# Mutations in a nanobody designed against nucleoid-associated protein ENG98_00185

The target is the bacterial nucleoid-associated protein ENG98_00185: MPKDMRQLMQQAQQMQTELQQAQAELADKTYEGTAGGGVVKATVKGSGQLVAVSFDPSVLDPEDPEMAGDLVVAAVNQAMATAADEASSAMGGLAGGMDLGGLLG

The starting nanobody, numbered sequentially along its chain, is: QLQLVESGGGLVQPGGSLRLSCEASGFTVSSDDMSWYRQAPGKQRELVAFILVNGKFNYADSVKGRFTISRDNAKNTVYLQMNSLRPEDTAIYYCAKDIGSRRRVDLYWGKGTPVTVSS

Predicted structure:
Amino acid sequence: MPKDMRQLMQQAQQMQTELQQAQAELADKTYEGTAGGGVVKATVKGSGQLVAVSFDPSVLDPEDPEMAGDLVVAAVNQAMATAADEASSAMGGLAGGMDLGGLLG
Amino acid sequence: QLQLVESGGGLVQPGGSLRLSCEASGFTVSSDDMSWYRQAPGKQRELVAFILVNGKFNYADSVKGRFTISRDNAKNTVYLQMNSLRPEDTAIYYCAKDIGSRRRVDLYWGKGTPVTVSS
């Protein structure tokens, strides 16, 4: 029936718009991670852009520059993991609210 | 139900040794950075040692050469071996875990274990 197919297509288009809006909002949010008991902090955007890194000066040792690098990696990875978890929860919640029975039936 | 439980504190004479334990539940200690802090009476908490996921570690200058941080993945426990203890090491010792968040970054703290170094 053409009327039922139009409603299904409109519903699919609306879901696509809502997903795009949710993705855009998530991409601009910021997330923080830390390393080494808080001595390094990293801030990333949901888009994956690294925005900031800060250090406690006590871990900036010229005799061990690799420690500073390892701390940055750990803090950024924690921040990125947090961002990924929030994105998955938001997209799962949106998809879970969609009435898939109308599209299949 | 993330939990950190410290133990092993007590009274010890100068020059003595203690091993502190921090047993974790709700996460795996090898999956996150872990640290020890301490707070002496009337002072702010200070970082003592940390161990990264990759196994690299660091210490405060005041404890280098005397303290050793380690972890036992099978027991899900982080240790602080404290040797050559001094009266200025007297403090409540806390285990901590780094956490990330959308809002404010903070550490997750254990409840602490008191250490007294006295003649």

The structures and binding effects described here may be plausible, but all are predicted, not measured.

Design 1. S101T changes a serine in the binder's CDR3 loop whose backbone hydrogen-bonds to the backbone of target Glu32. The design comes out behind in the prediction, so the starting sequence remains the baseline. No reliable pose emerges for it. Threonine branches close to the main chain, which may make this backbone pairing harder to form.

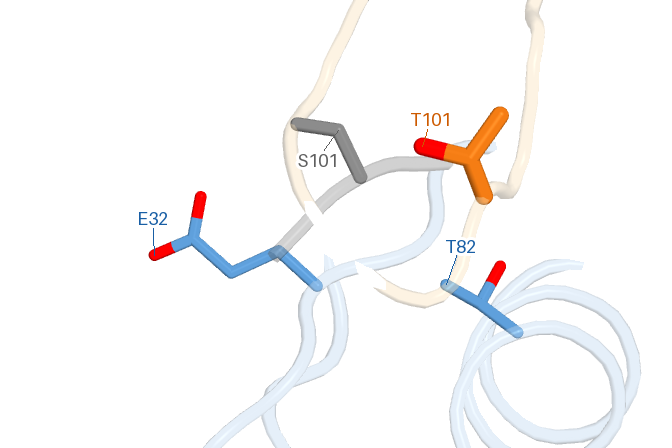
S101T near target Glu32 and Thr82, with the old side chain in gray, the new one in orange and target residues in blue. Here and below, any dashes link polar atoms that lie close in one sampled model; the discussion ignores those that don't recur across predictions.

Design 2. L107T replaces a CDR3 leucine that rests against Gly37, in a glycine-rich loop of the target. The prediction puts it behind the baseline. Its contacts are uncertain, but glycines leave their backbone exposed, and a short, polar threonine probably covers that surface less well than leucine.

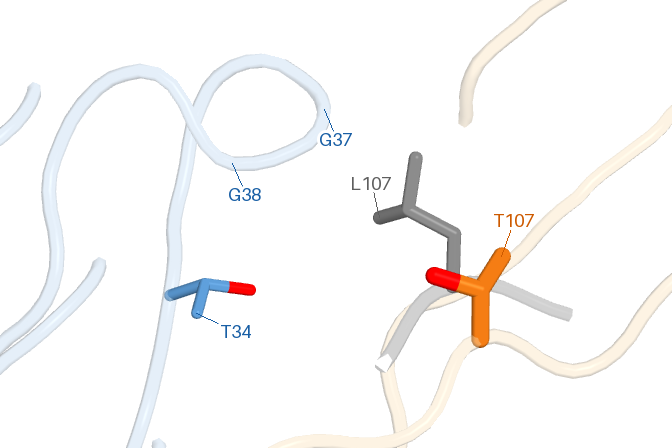
L107T beside target Thr34, Gly37 and Gly38.

Design 3. K56D reverses the charge of a CDR2 lysine that lies against Asp70, on a target helix, and forms a salt bridge with it. This design comes out far behind, and it cannot be placed on the target with confidence. The likely cause is that attraction between opposite charges gives way to repulsion between two carboxylates.

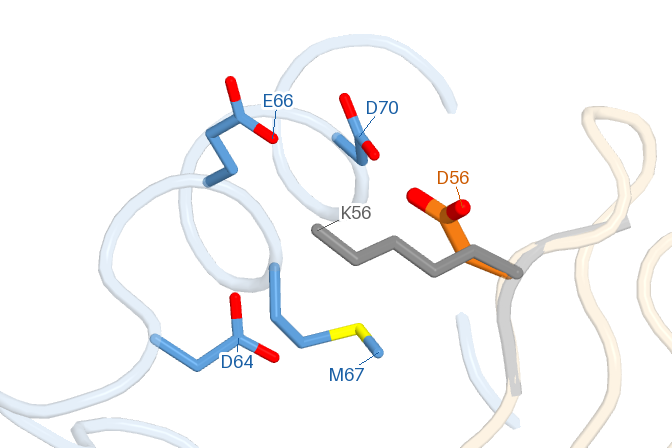
K56D, laid onto the baseline pose, with target Asp64, Glu66, Met67 and Asp70.

Design 4. D98L alters a CDR3 aspartate nestled against target Thr34, Ala35 and Gly37. It hydrogen-bonds to Thr34 and to the backbone of Ala35, Gly37 and Gly38, while its own backbone bonds to target Gln78. The design falls far behind in the prediction, with no dependable pose. Leucine is similar in size, but its side chain cannot accept hydrogen bonds, so the network holding the target loop is presumably lost.

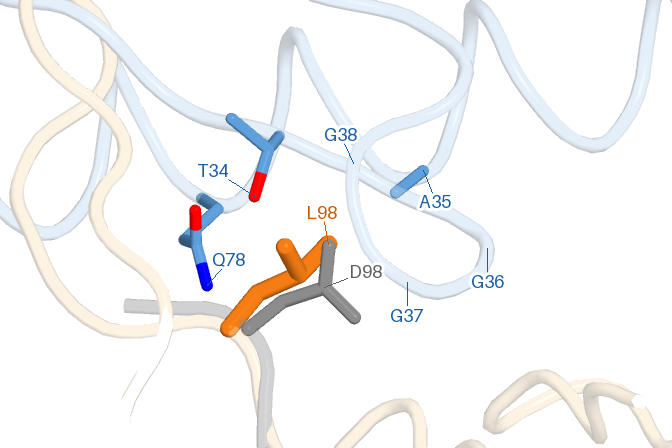
D98L, laid onto the baseline pose, with target Thr34 through Gly38 and Gln78.

Design 5. D33M replaces a CDR1 aspartate that touches target Ala35 and hydrogen-bonds to the backbone of Gly36. It comes out far behind the baseline. The modelled complex is too uncertain to interpret, though a longer, nonpolar methionine seems a poor partner for exposed backbone amides.

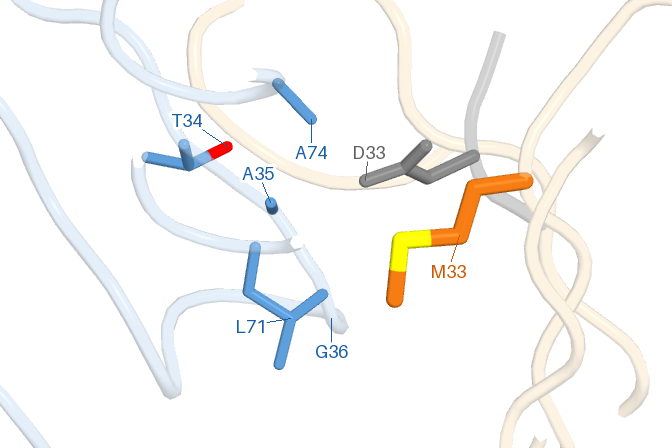
D33M with target Thr34, Ala35, Gly36, Leu71 and Ala74.

Design 6. K56R/S101G changes both the binder lysine paired with target Asp70 and the serine whose backbone bonds to target Glu32. The design comes out ahead in the prediction and becomes the baseline, carrying both mutations forward. Arg56 forms salt bridges with target Asp64, Glu66 and Asp70 and lies against Met67, while Gly101 keeps the backbone bond. Arginine's broad charged tip plausibly suits this acidic cluster, and glycine may ease the turn of CDR3, but their contributions cannot be separated.

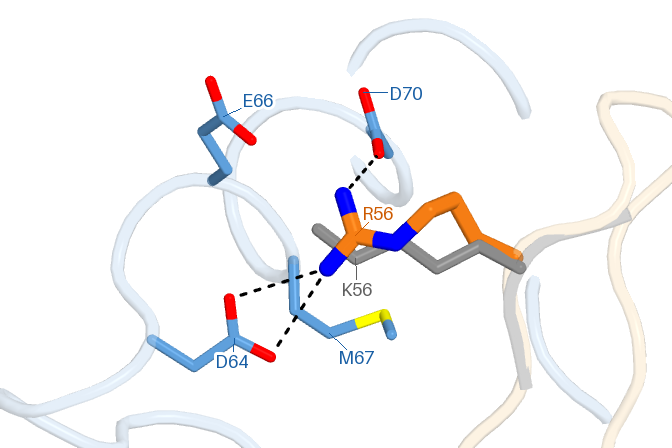
K56R with target Asp64, Glu66, Met67 and Asp70.

Design 7. D33R/G100T alters binder Asp33, which bonds to the backbone of target Gly36, and binder Gly100, whose backbone bonds to target Gln78. The pair lands far behind the new baseline and yields no trustworthy pose. Both mutations add bulk and one reverses a charge, so either could be responsible on this evidence.

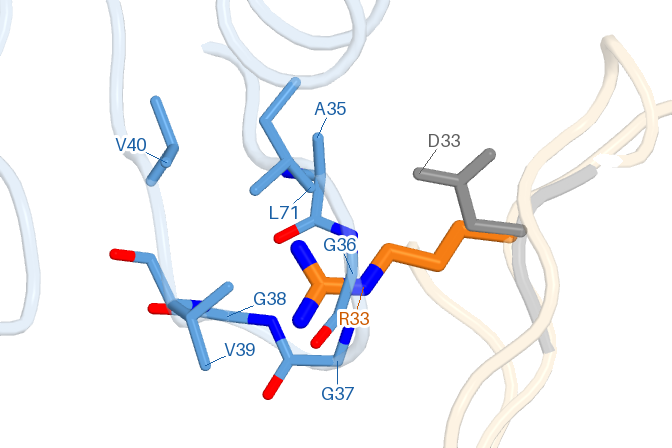
D33R, laid onto the baseline pose, with target Ala35 through Val40 and Leu71.

Design 8. G100D gives an acidic side chain to the CDR3 glycine that bonds to target Gln78. In the prediction it comes out behind. Its placement is unresolved, but the loop may need the small size or backbone freedom of glycine to approach the target helix.

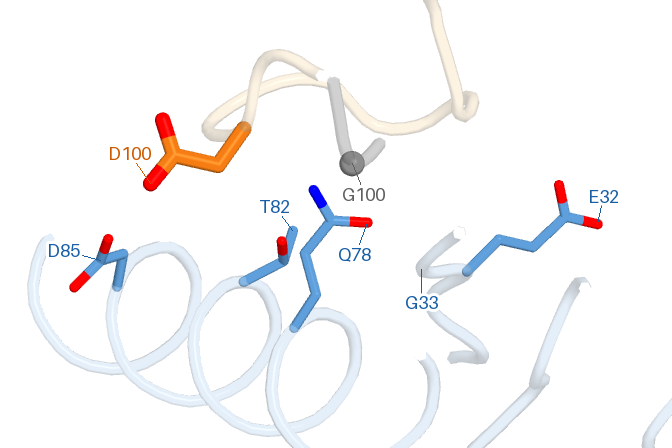
G100D with target Glu32, Gly33, Gln78, Thr82 and Asp85.

Design 9. D33R alone replaces the binder aspartate that bonds to the backbone of target Gly36. It comes out far behind, so this mutation is enough to cause a large setback without G100T. There is no reliable pose to inspect. Together with D33M, the result suggests that the site prefers a short hydrogen-bond acceptor to a long side chain, whether charged or nonpolar.

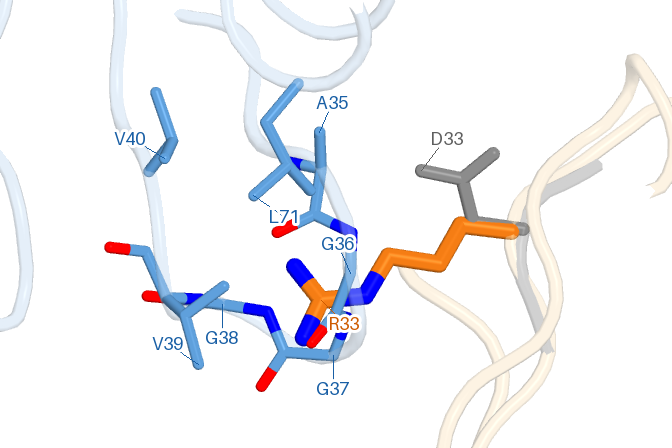
The single mutation D33R, laid onto the baseline pose, with target Ala35 through Val40 and Leu71.

Design 10. S35Y puts an aromatic ring in place of a CDR1 serine that only grazes target Gly37. The prediction places it far behind the baseline, without settling on a pose. Tyrosine probably crowds the target loop. A residue that makes little contact does not necessarily have spare room around it.

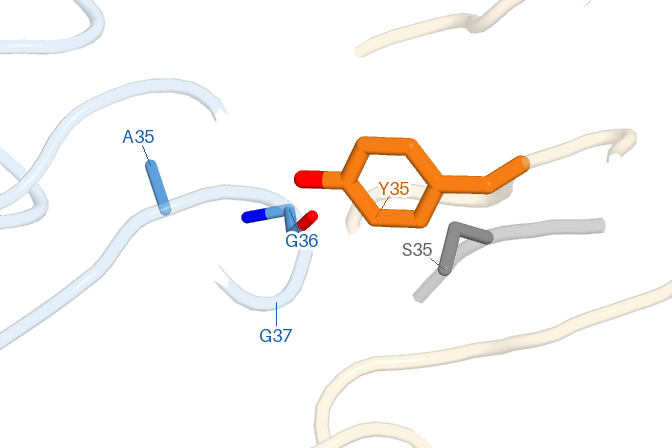
S35Y beside target Ala35, Gly36 and Gly37.

Design 11. V105T swaps a methyl group for a hydroxyl on a CDR3 valine that sits against Glu32, Thr34 and Lys41 in the target's strands. It comes out about level with the baseline and is not kept. Thr105 still touches Thr34 and hydrogen-bonds to Glu32 through both backbone and side chain. These bonds may merely offset the lost packing and the cost of taking a hydroxyl out of water.

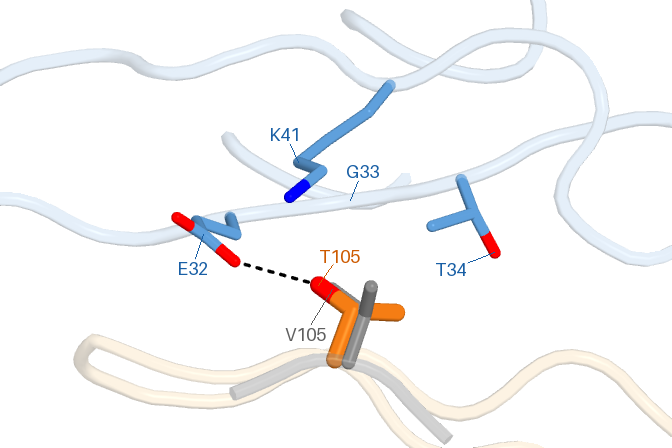
V105T with target Glu32, Gly33, Thr34 and Lys41.

Design 12. V105G removes the same valine side chain from its place against target Glu32, Thr34 and Lys41. This design comes out ahead in the prediction, and the mutation joins the baseline. The backbone of Gly105 bonds to Glu32, and binder Arg103 gains a backbone-to-backbone bond with target Thr30. Glycine lacks the branch that valine and threonine share, which may let CDR3 settle along the target strand.

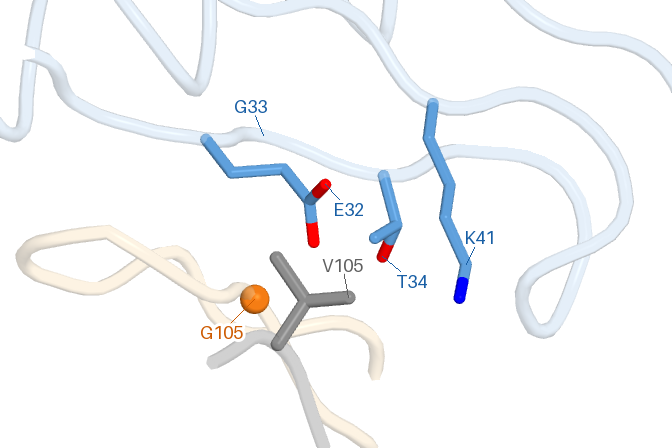
V105G with target Glu32, Gly33, Thr34 and Lys41.

Design 13. D33N/R103N changes binder Asp33, which touches target Ala35 and bonds to the Gly36 backbone, and binder Arg103, whose backbone pairs with target Thr30. The design comes out behind. Asn33 still touches Ala35 but bonds to the target's Thr34 backbone instead, while Asn103 keeps its backbone pairing and adds a side-chain bond to Thr30. Elsewhere, binder Arg56 gains packing against target Asp70, and binder Asp98 loses its packing against target Gly37. A disturbed fit around the glycine-rich loop could be the cause, although neither mutation is tested alone.

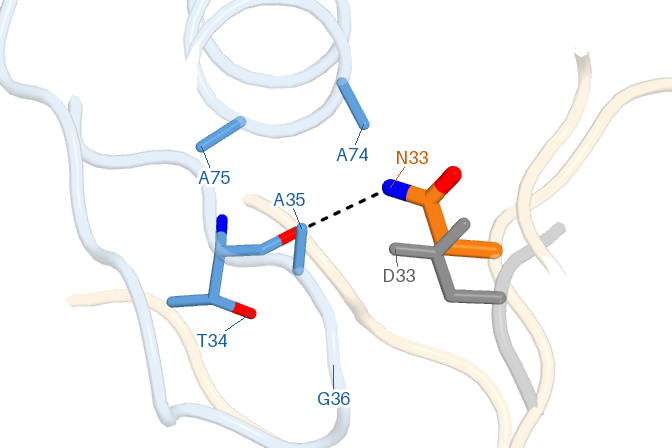
D33N with target Thr34, Ala35, Gly36, Ala74 and Ala75.

Design 14. L52K introduces a positive charge at a CDR2 leucine that leans on target Asp70 and Leu71. It finishes far behind in the prediction, and its contacts cannot be assigned with confidence. Although Asp70 offers an opposite charge, the position probably serves as a nonpolar contact with the helix, where burying lysine would be costly.

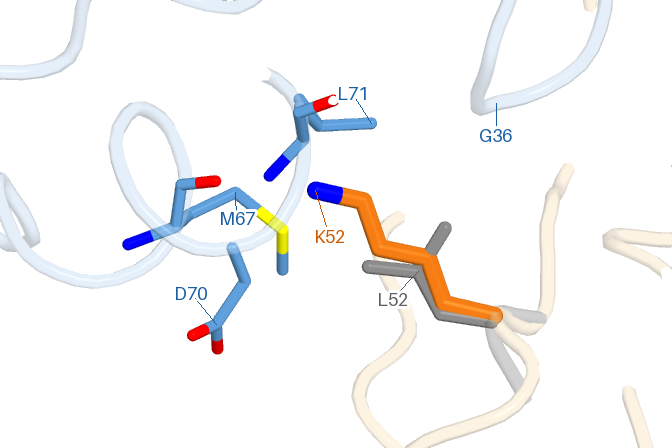
L52K, laid onto the baseline pose, with target Gly36, Met67, Asp70 and Leu71.

Design 15. G101L/L107Y enlarges two CDR3 residues: Gly101, whose backbone pairs with target Glu32, and Leu107, which covers target Thr34, Gly37 and Gly38. The combination comes out far behind, with no dependable pose. Leucine might restrict the loop, or tyrosine might be too bulky for its site, and the result does not distinguish between them.

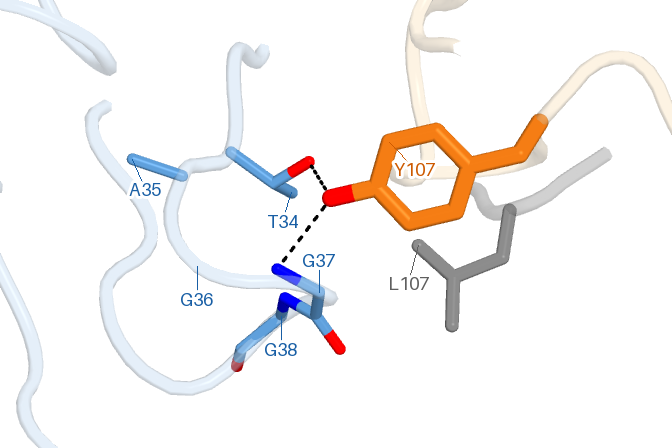
L107Y beside target Thr34 through Gly38.

Design 16. N54D puts a negative charge on a CDR2 residue that only brushes target Asp70. The prediction puts it ahead, and it becomes the baseline. Asp54 makes no consistent contact with the target, but the pose shifts. Binder Asp33 now rests on target Gly36 instead of Ala35, and binder Ser35 both touches Gly37 and bonds to its backbone. Binder Phe50 loses its packing against target Gly36 and Leu71. The benefit may come from this reseating on the loop, though the contacts do not explain why the mutation brings it about.

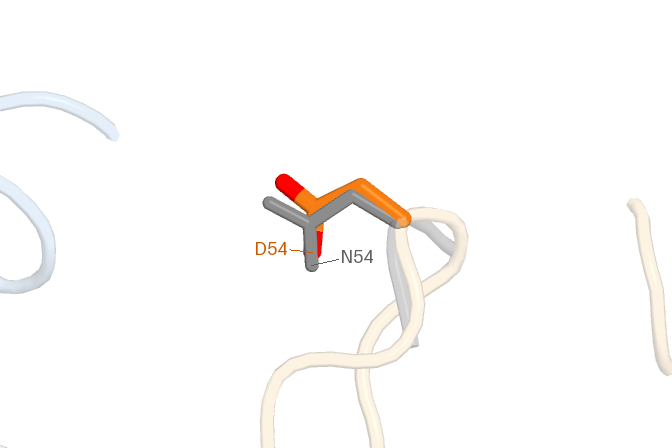
N54D, with the old binder laid onto the new pose and no target residue close enough to draw.

Design 17. L107M substitutes a flexible, unbranched side chain for the binder leucine covering target Thr34, Gly37 and Gly38. It comes out roughly even with the baseline, so leucine stays. Met107 keeps the contacts with both glycines but not with Thr34. Backbone bonds from binder Ile99 to target Gln78 and from binder Gly105 to target Glu32 also disappear. Similar nonpolar coverage of the loop may be enough to preserve the predicted fit.

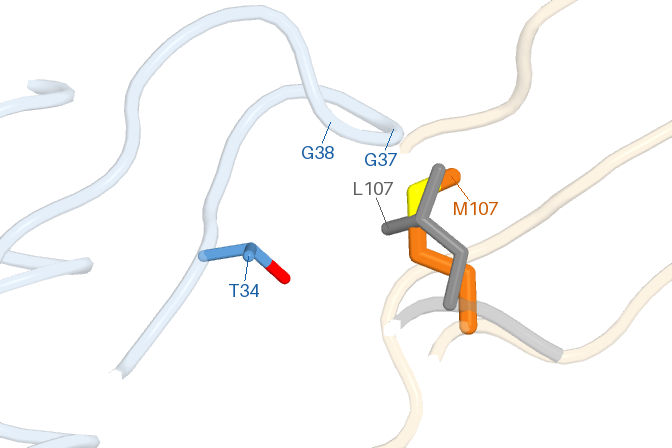
L107M beside target Thr34, Gly37 and Gly38.

The best design overall is design 16, which carries N54D/K56R/S101G/V105G and comes out far ahead of the start in the prediction, with a confidently modelled interface.

Its sequence is: QLQLVESGGGLVQPGGSLRLSCEASGFTVSSDDMSWYRQAPGKQRELVAFILVDGRFNYADSVKGRFTISRDNAKNTVYLQMNSLRPEDTAIYYCAKDIGGRRRGDLYWGKGTPVTVSS

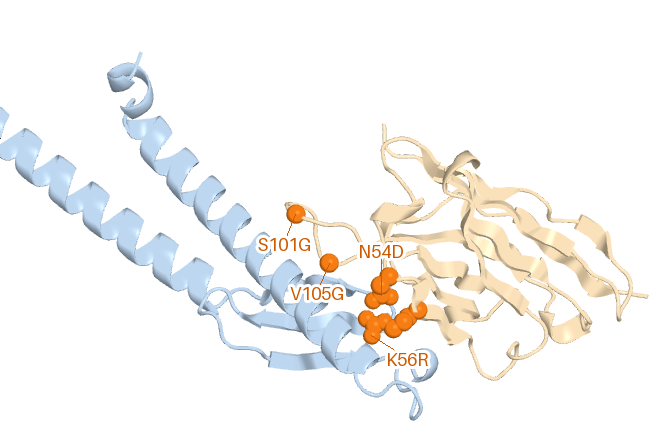
The final complex, with the target in pale blue, the binder in pale orange and side chains that differ from the start as orange spheres.

Against this target, the predictions favor a binder that surrounds the Gly36 to Gly38 loop with hydrogen-bond partners. In the final model, binder Asp98, Asp33, Ser35 and framework Tyr37 all bond to that loop's backbone. Aspartate is preferred at binder positions 33 and 98, and a small serine at 35, while leucine or methionine at 107 supplies nonpolar cover.

Beside the loop, the predictions favor a positive residue at binder position 56, where arginine reaches target Asp64 and Asp70, and a nonpolar leucine at 52 against target Met67 and Leu71. Binder Leu47, Phe50 and Asn58 extend the modelled interface around target Val39 and Ser58, though no mutation tests them. Aspartate is favored at binder position 54, apparently indirectly. CDR3 meets target Glu32, Gln78 and Thr82 through its backbone, and glycine seems to suit positions 100, 101 and 105, with the clearest gain at 105.

The changes to avoid, by these predictions, are long or bulky side chains at binder positions 33 and 35, a nonpolar residue at 98, a positive charge at 52, a negative charge at 56 or 100, branching at 101, and a short polar residue at 107.